# Reading a nanobody interface on a nucleotidyltransferase domain protein

The starting design is a nanobody modelled against a nucleotidyltransferase domain-containing protein from Sulfobacillus thermosulfidooxidans.

Target sequence: MDRSAILHDYIQKMVAVGHPEAIVVFGSEANHTANDESDFDFLVIEQNADPPRQRAIKYQMALRPRIIASDILVRTPEELQQAVAEGNPVMREILQKGRWVYGESSTFTTS

Starting nanobody: DVQLVESGGGLVQPGGSLRLSCAASESISGIGVIAWYRQGPGEQRELVAVILRKSLIFYADSVKGRFTISRDNAKNMVYLLMSNLRPEDTAVYYCNRMSFGPWGQGTQVTVSS

Numbering runs sequentially along each chain and follows no antibody scheme. All structures and binding outcomes here come from prediction, not experiment.

The nanobody engages the target with all three CDR loops. CDR1 makes backbone hydrogen bonds to target Glu104 and Ser106. CDR2 reaches from target Glu21 across a helical face that includes Leu80, Gln81, Val84 and Leu95. CDR3 lies along the target strand running from Arg99 to Tyr102. Each variant is compared with the working design, the best one so far.

## The loops and their footholds

Changing glycine 32 to phenylalanine in CDR1 is computed to be strongly unfavorable. The glycine makes a backbone hydrogen bond with target Glu104, whereas the variant cannot be placed on the target with confidence. Without a reliable structure, the cause stays open.

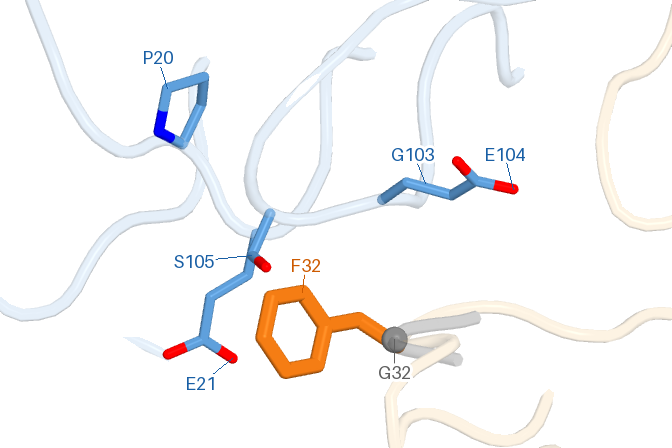
Glycine 32 to phenylalanine near target Glu21, Gly103 and Glu104, with the old side chain gray, the new one orange and target residues blue. Dashes in these pictures mark polar contacts in a single prediction; the description keeps to bonds found in a majority of the models.

Serine 55 to valine, in CDR2, is expected to give a stronger binder. The serine only grazes target Pro77, Glu78 and Gln81, while valine settles against Pro77 and Glu78. Its branched hydrocarbon plausibly covers the proline ring better than a small hydroxyl side chain can. Nearby, binder Arg53 moves its salt bridge from target Glu104 to Glu21. This variant becomes the working design.

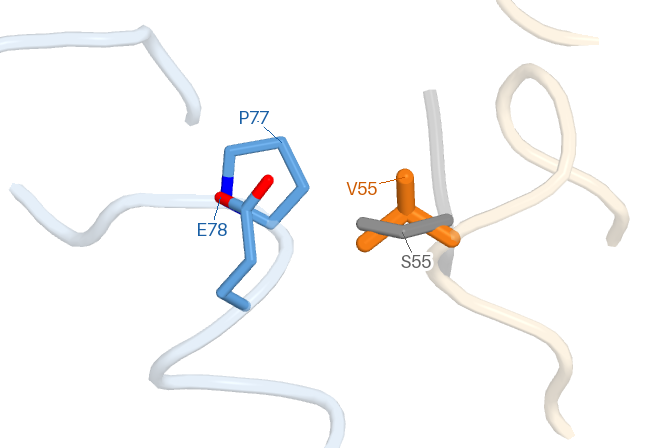
Serine 55 to valine beside target Pro77 and Glu78.

Isoleucine 31 to leucine with methionine 98 to tyrosine leaves predicted binding about the same. Binder Leu31 makes fuller contact with target Ser105. In CDR3, Tyr98 rests against target Val101 and Tyr102, giving up the methionine's contact with Trp100 and its backbone bond to Gly103. Gains and losses may cancel, and neither substitution is kept.

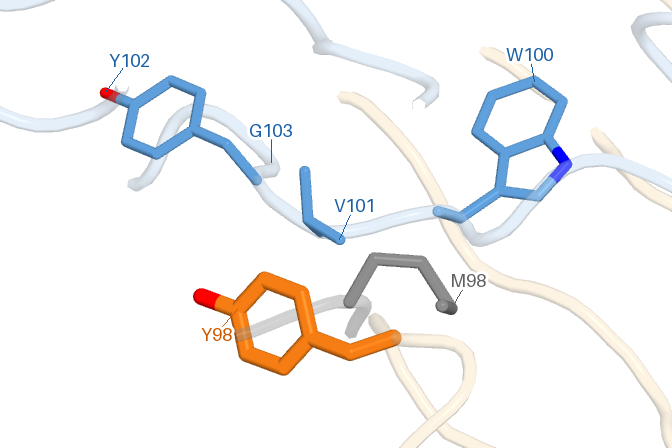
Methionine 98 to tyrosine along target Trp100 to Gly103.

The pairing of tyrosine 59 to methionine and phenylalanine 100 to isoleucine is expected to be a much weaker binder. Position 59 keeps its backbone bond to target Arg92. Binder Phe100, however, lies against target His8 and Val101, and isoleucine only brushes Trp100 and Thr109 as the nanobody repositions. Losing the ring is a plausible cause, though the two substitutions are not separated.

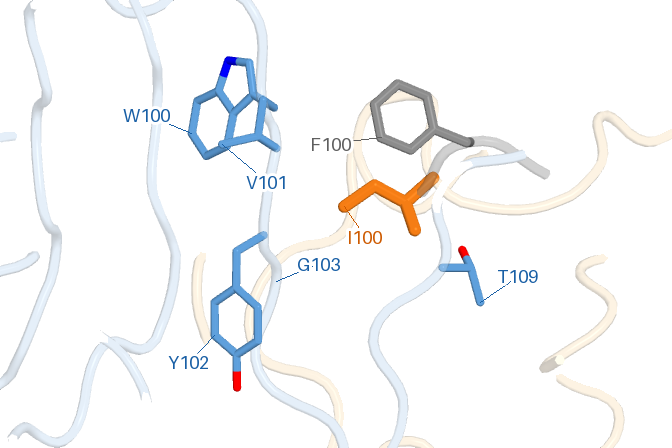
Phenylalanine 100 to isoleucine near target Trp100, Val101 and Thr109, with the earlier binder overlaid on the new pose.

Leucine 56 to asparagine plus arginine 97 to tyrosine is computed to be highly unfavorable. Asparagine replaces the leucine's nonpolar contact with target Leu80 and Gln81 by hydrogen bonds to Gln81. The tyrosine trades a hydrogen bond to target Ser105 for contact with Phe108. The binder sits differently, and its Phe58 leaves target Val84. New hydrogen bonds may be poor compensation for lost hydrophobic contact, but either substitution could be responsible.

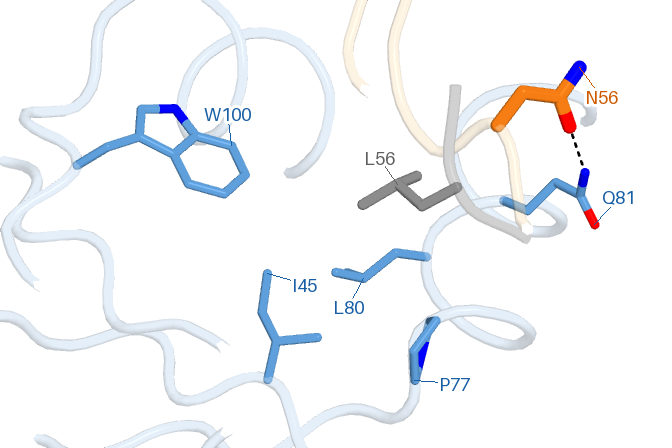
Leucine 56 to asparagine near target Pro77, Leu80 and Gln81.

## The strand and the helical face

Isoleucine 31 to arginine with methionine 98 to glycine is computed to be favorable. Where isoleucine hardly reaches the target, arginine forms a salt bridge with Glu104. Glycine gives up contact with target Trp100 but bonds through its backbone to Tyr102 as well as Gly103. Binder Arg97 also gains a backbone bond to Gly103, although CDR1 loses those to Glu104 and Ser106. Charge pairing and a closer backbone fit may both contribute, and both substitutions are carried forward.

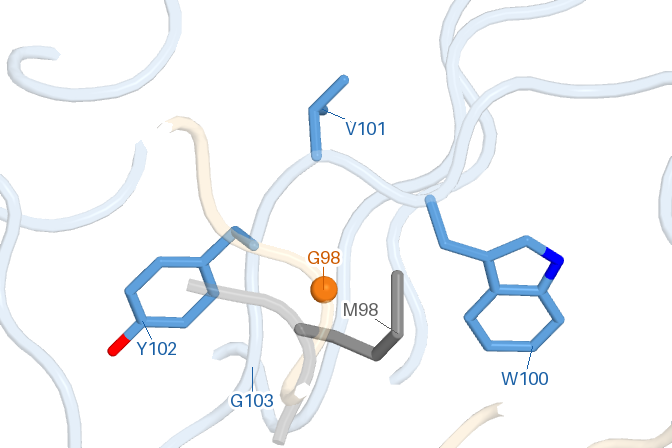
Methionine 98 to glycine beside target Trp100, Tyr102 and Gly103.

With valine 55 to tyrosine and serine 99 to glutamate, the design is expected to be a stronger binder. Tyrosine keeps the contact with target Pro77, extends to Gln81 and hydrogen bonds to Glu78, using both its ring and its polar character. Binder Ser99 has only marginal contact, whereas glutamate forms a salt bridge with target Arg99 and backbone bonds with Trp100 and Val101. Both look chemically well matched, so the credit cannot be divided. The pair joins the working design.

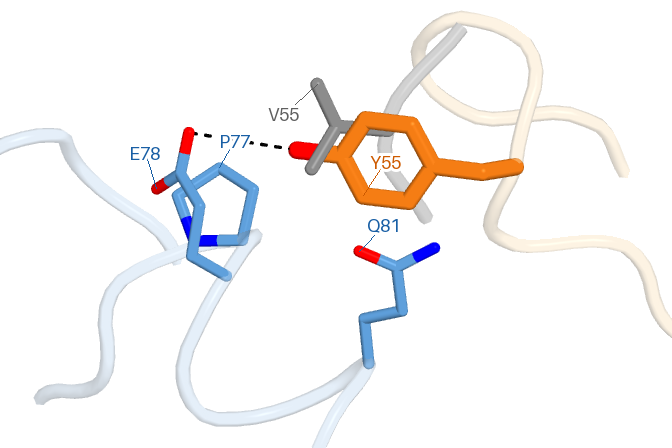
Valine 55 to tyrosine with target Pro77, Glu78 and Gln81.

Isoleucine 57 to leucine is computed to be neutral. The isoleucine has no consistent partner, while leucine reaches target Leu80 and Trp100. Binder Val33 meanwhile loses its hold on target Gly103, which may offset the added hydrophobic contact. Isoleucine stays.

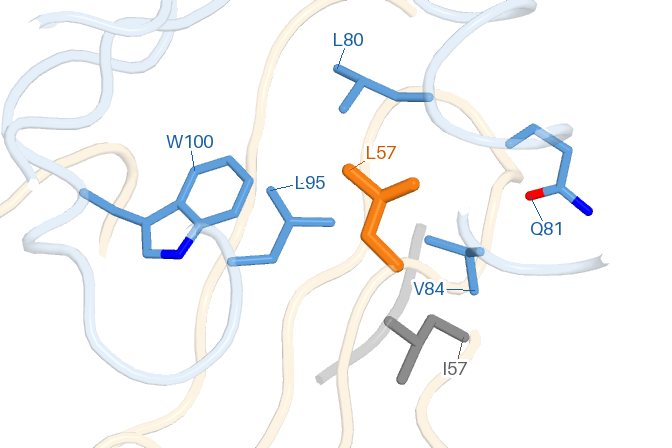
Isoleucine 57 to leucine near target Leu80, Val84 and Trp100.

## CDR3 along the target strand

Glycine 98 to threonine is expected to make a far weaker binder. Glycine now sits only lightly against the strand, and threonine presses on target Val101 and Tyr102. Binder Val33 and Arg97 both lose their backbone bonds to target Gly103. Size alone is an unlikely explanation, since methionine and tyrosine fit in earlier designs. Branching next to the backbone may suit the present loop conformation badly.

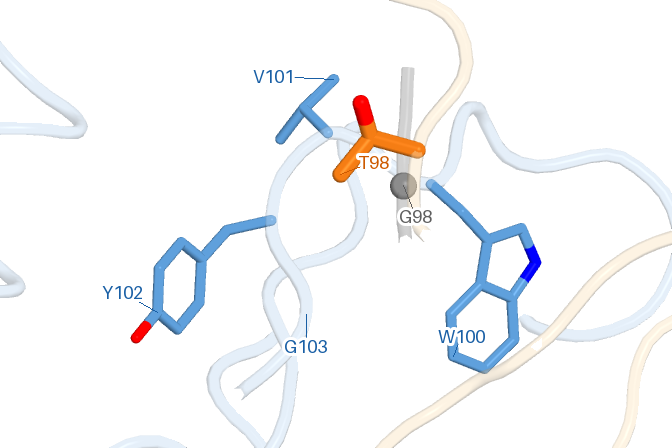
Glycine 98 to threonine against target Val101, Tyr102 and Gly103.

Phenylalanine 100 to tryptophan is computed to be strongly unfavorable. Both rings touch target Leu7, His8, Ile11 and Val101, and both residues make the backbone bond to Val101, so local contacts do not explain the drop. Elsewhere, binder Val33 leaves target Gly103 and binder Arg53 loses a salt bridge to Glu78. The larger ring might fit only by displacing other parts of the interface.

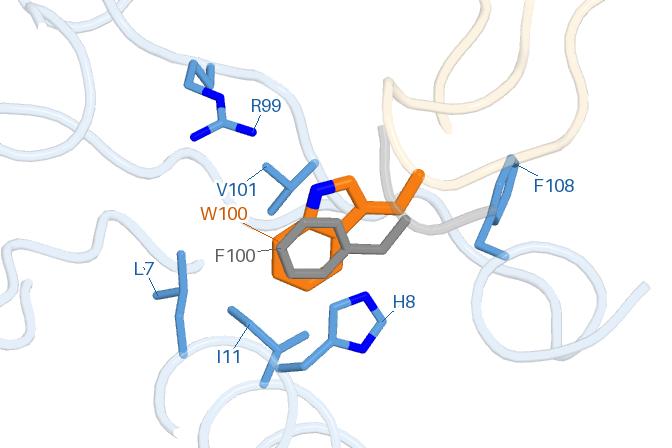
Phenylalanine 100 to tryptophan among target Leu7, His8, Ile11 and Val101.

A weaker binder is expected from glycine 101 to tyrosine. The glycine skims target Val101 and Glu104, while tyrosine lies against Tyr102 and bonds to the Gly103 backbone. Binder Val33 loses that same Gly103, so the new side chain may compete with an existing interaction.

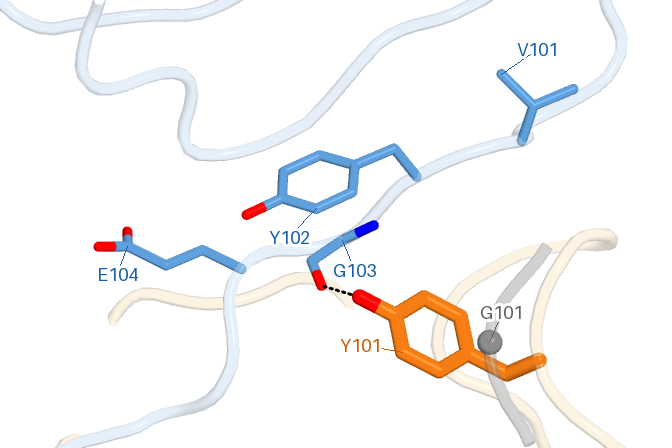
Glycine 101 to tyrosine near target Tyr102, Gly103 and Glu104.

## CDR1 and the CDR2 surface

Glycine 32 to tyrosine makes no appreciable difference to predicted binding and is not adopted. A backbone bond to target Glu21 gives way to side-chain contact with Glu104. Position 32 can therefore hold an aromatic ring in this design. The contrast with phenylalanine could reflect the hydroxyl or the substitutions accumulated since.

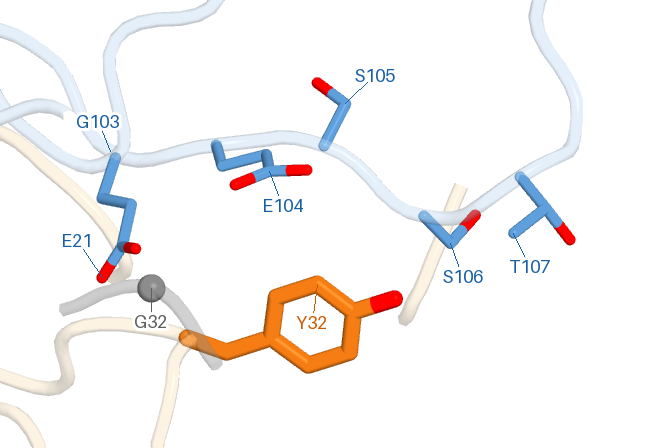
Glycine 32 to tyrosine near target Glu21 and Gly103 to Thr107.

Glycine 32 to tyrosine combined with phenylalanine 58 to tyrosine is computed to be unfavorable. Binder Tyr32 again gives up target Glu21, this time bonding to the Ser106 backbone. Binder Phe58 sits among target Val84, Leu95 and Trp100, but tyrosine keeps only Leu95 and adds Gln96. Because Tyr32 alone is neutral, the comparison points to position 58, where a hydroxyl probably suits the hydrophobic surroundings poorly.

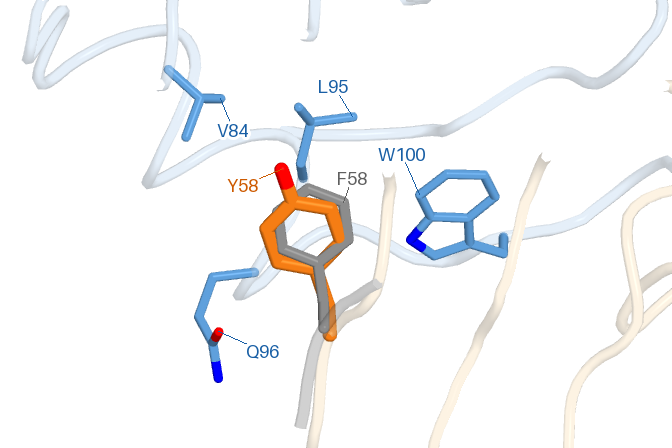
Phenylalanine 58 to tyrosine with target Val84, Leu95, Gln96 and Trp100.

For leucine 52 to methionine, the computed effect is negligible. Methionine retains the contacts with target Glu21 and Ile45 and adds Ala22. The two hydrophobic side chains seem to do much the same job, and leucine remains.

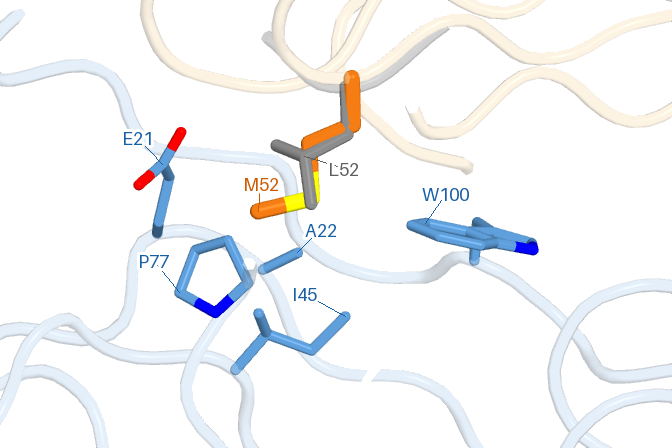
Leucine 52 to methionine beside target Glu21, Ala22 and Ile45.

## Nonpolar and polar positions around the site

Phenylalanine 100 to aspartate with glycine 101 to asparagine is expected to be a much weaker binder. Aspartate keeps the backbone bond to target Val101 and touches Tyr102, but abandons Leu7, His8 and Ile11. Asparagine, like the glycine, makes little contact, and the nanobody settles in a different position. A short, charged side chain is probably a poor occupant of the ring's largely nonpolar site, although the asparagine may contribute.

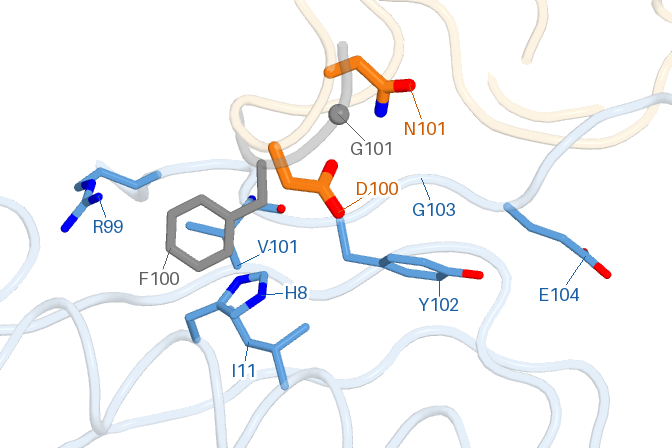
Phenylalanine 100 to aspartate and glycine 101 to asparagine near target His8, Ile11, Val101 and Tyr102.

Arginine 53 to asparagine with proline 102 to glutamate is computed to be roughly neutral. The arginine's salt bridges to target Glu21 and Glu78 disappear, and asparagine hydrogen bonds to Gln81 instead. Position 102 goes from grazing target Glu104 to having no lasting contact. The salt bridges may be worth less than they appear, as is common where water competes for charges. Neither substitution is retained.

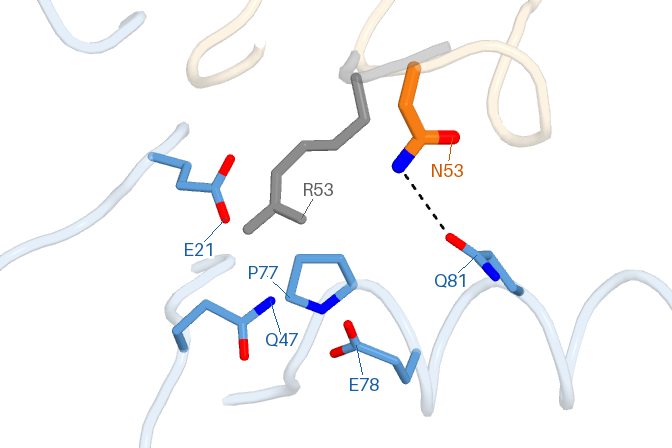
Arginine 53 to asparagine near target Glu21, Glu78 and Gln81.

Isoleucine 34 to serine is expected to bind about as well as the working design, and is set aside. Neither side chain has a regular target partner. Binder Val33 loses its backbone bond to target Gly103 here too, a warning that this loss alone does not account for the unfavorable variants.

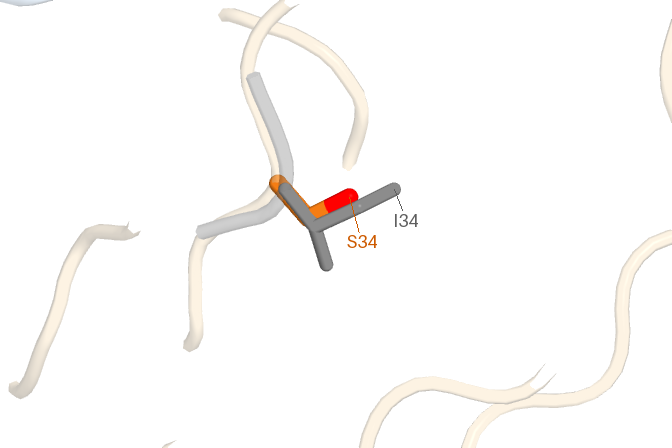
Isoleucine 34 to serine, with no target residue close enough to draw.

Tyrosine 55 to histidine together with leucine 56 to phenylalanine is computed to be unfavorable. Histidine bonds through the backbone to target Gln81 but gives up Pro77 and Glu78. Phenylalanine keeps target Leu80 and Gln81 and exchanges Pro77 for Val84, while binder Phe58 loses target Trp100. Both positions thus leave the proline, which may explain the decline without singling out either substitution.

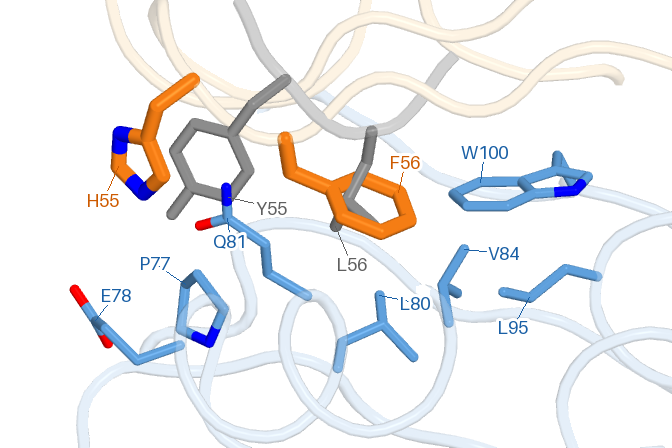
Tyrosine 55 to histidine and leucine 56 to phenylalanine along target Pro77, Glu78, Leu80, Gln81 and Val84.

## What the target wants

The best design overall carries isoleucine 31 to arginine, serine 55 to tyrosine, methionine 98 to glycine and serine 99 to glutamate. It is expected to be a far stronger binder than the start, and its interface is predicted with confidence.

Final nanobody: DVQLVESGGGLVQPGGSLRLSCAASESISGRGVIAWYRQGPGEQRELVAVILRKYLIFYADSVKGRFTISRDNAKNMVYLLMSNLRPEDTAVYYCNRGEFGPWGQGTQVTVSS

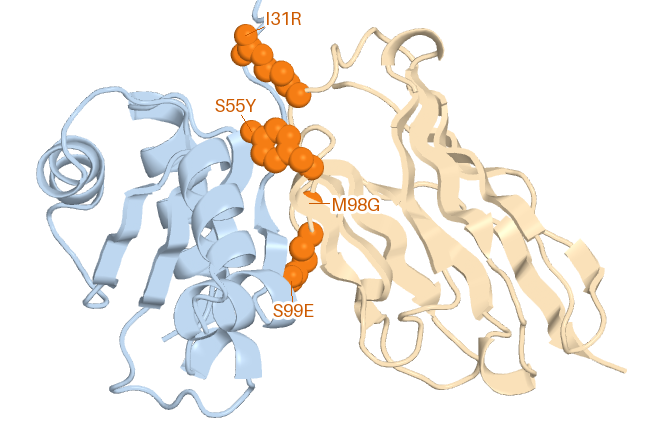
The final complex, with the target pale blue, the binder pale orange and side chains that differ from the start as orange spheres.

On the helical face, the predictions favor a side chain at binder position 55 that covers target Pro77. Valine helps on its own, and tyrosine also hydrogen bonds to Glu78. They favor keeping binder Leu56 against target Leu80 and Gln81, and Phe58 against Val84, Leu95 and Trp100. Position 52 accepts leucine or methionine beside target Ile45.

Along the strand, the predictions favor close backbone pairing, with glycine at binder positions 98 and 101, Glu99 opposite target Arg99, and Phe100 against target Leu7, His8, Ile11 and Val101. Evidence for binder Arg31 and Glu99 comes only from paired substitutions, and the Arg31 salt bridge is absent from the final model. Binder positions 34, 53 and 57 appear more forgiving.

The predictions argue against replacing binder Phe100, adding a hydroxyl at 58, or placing threonine at 98 or tyrosine at 101. They favor side chains that fit without disturbing their neighbors, since added contact alone often brings no computed gain.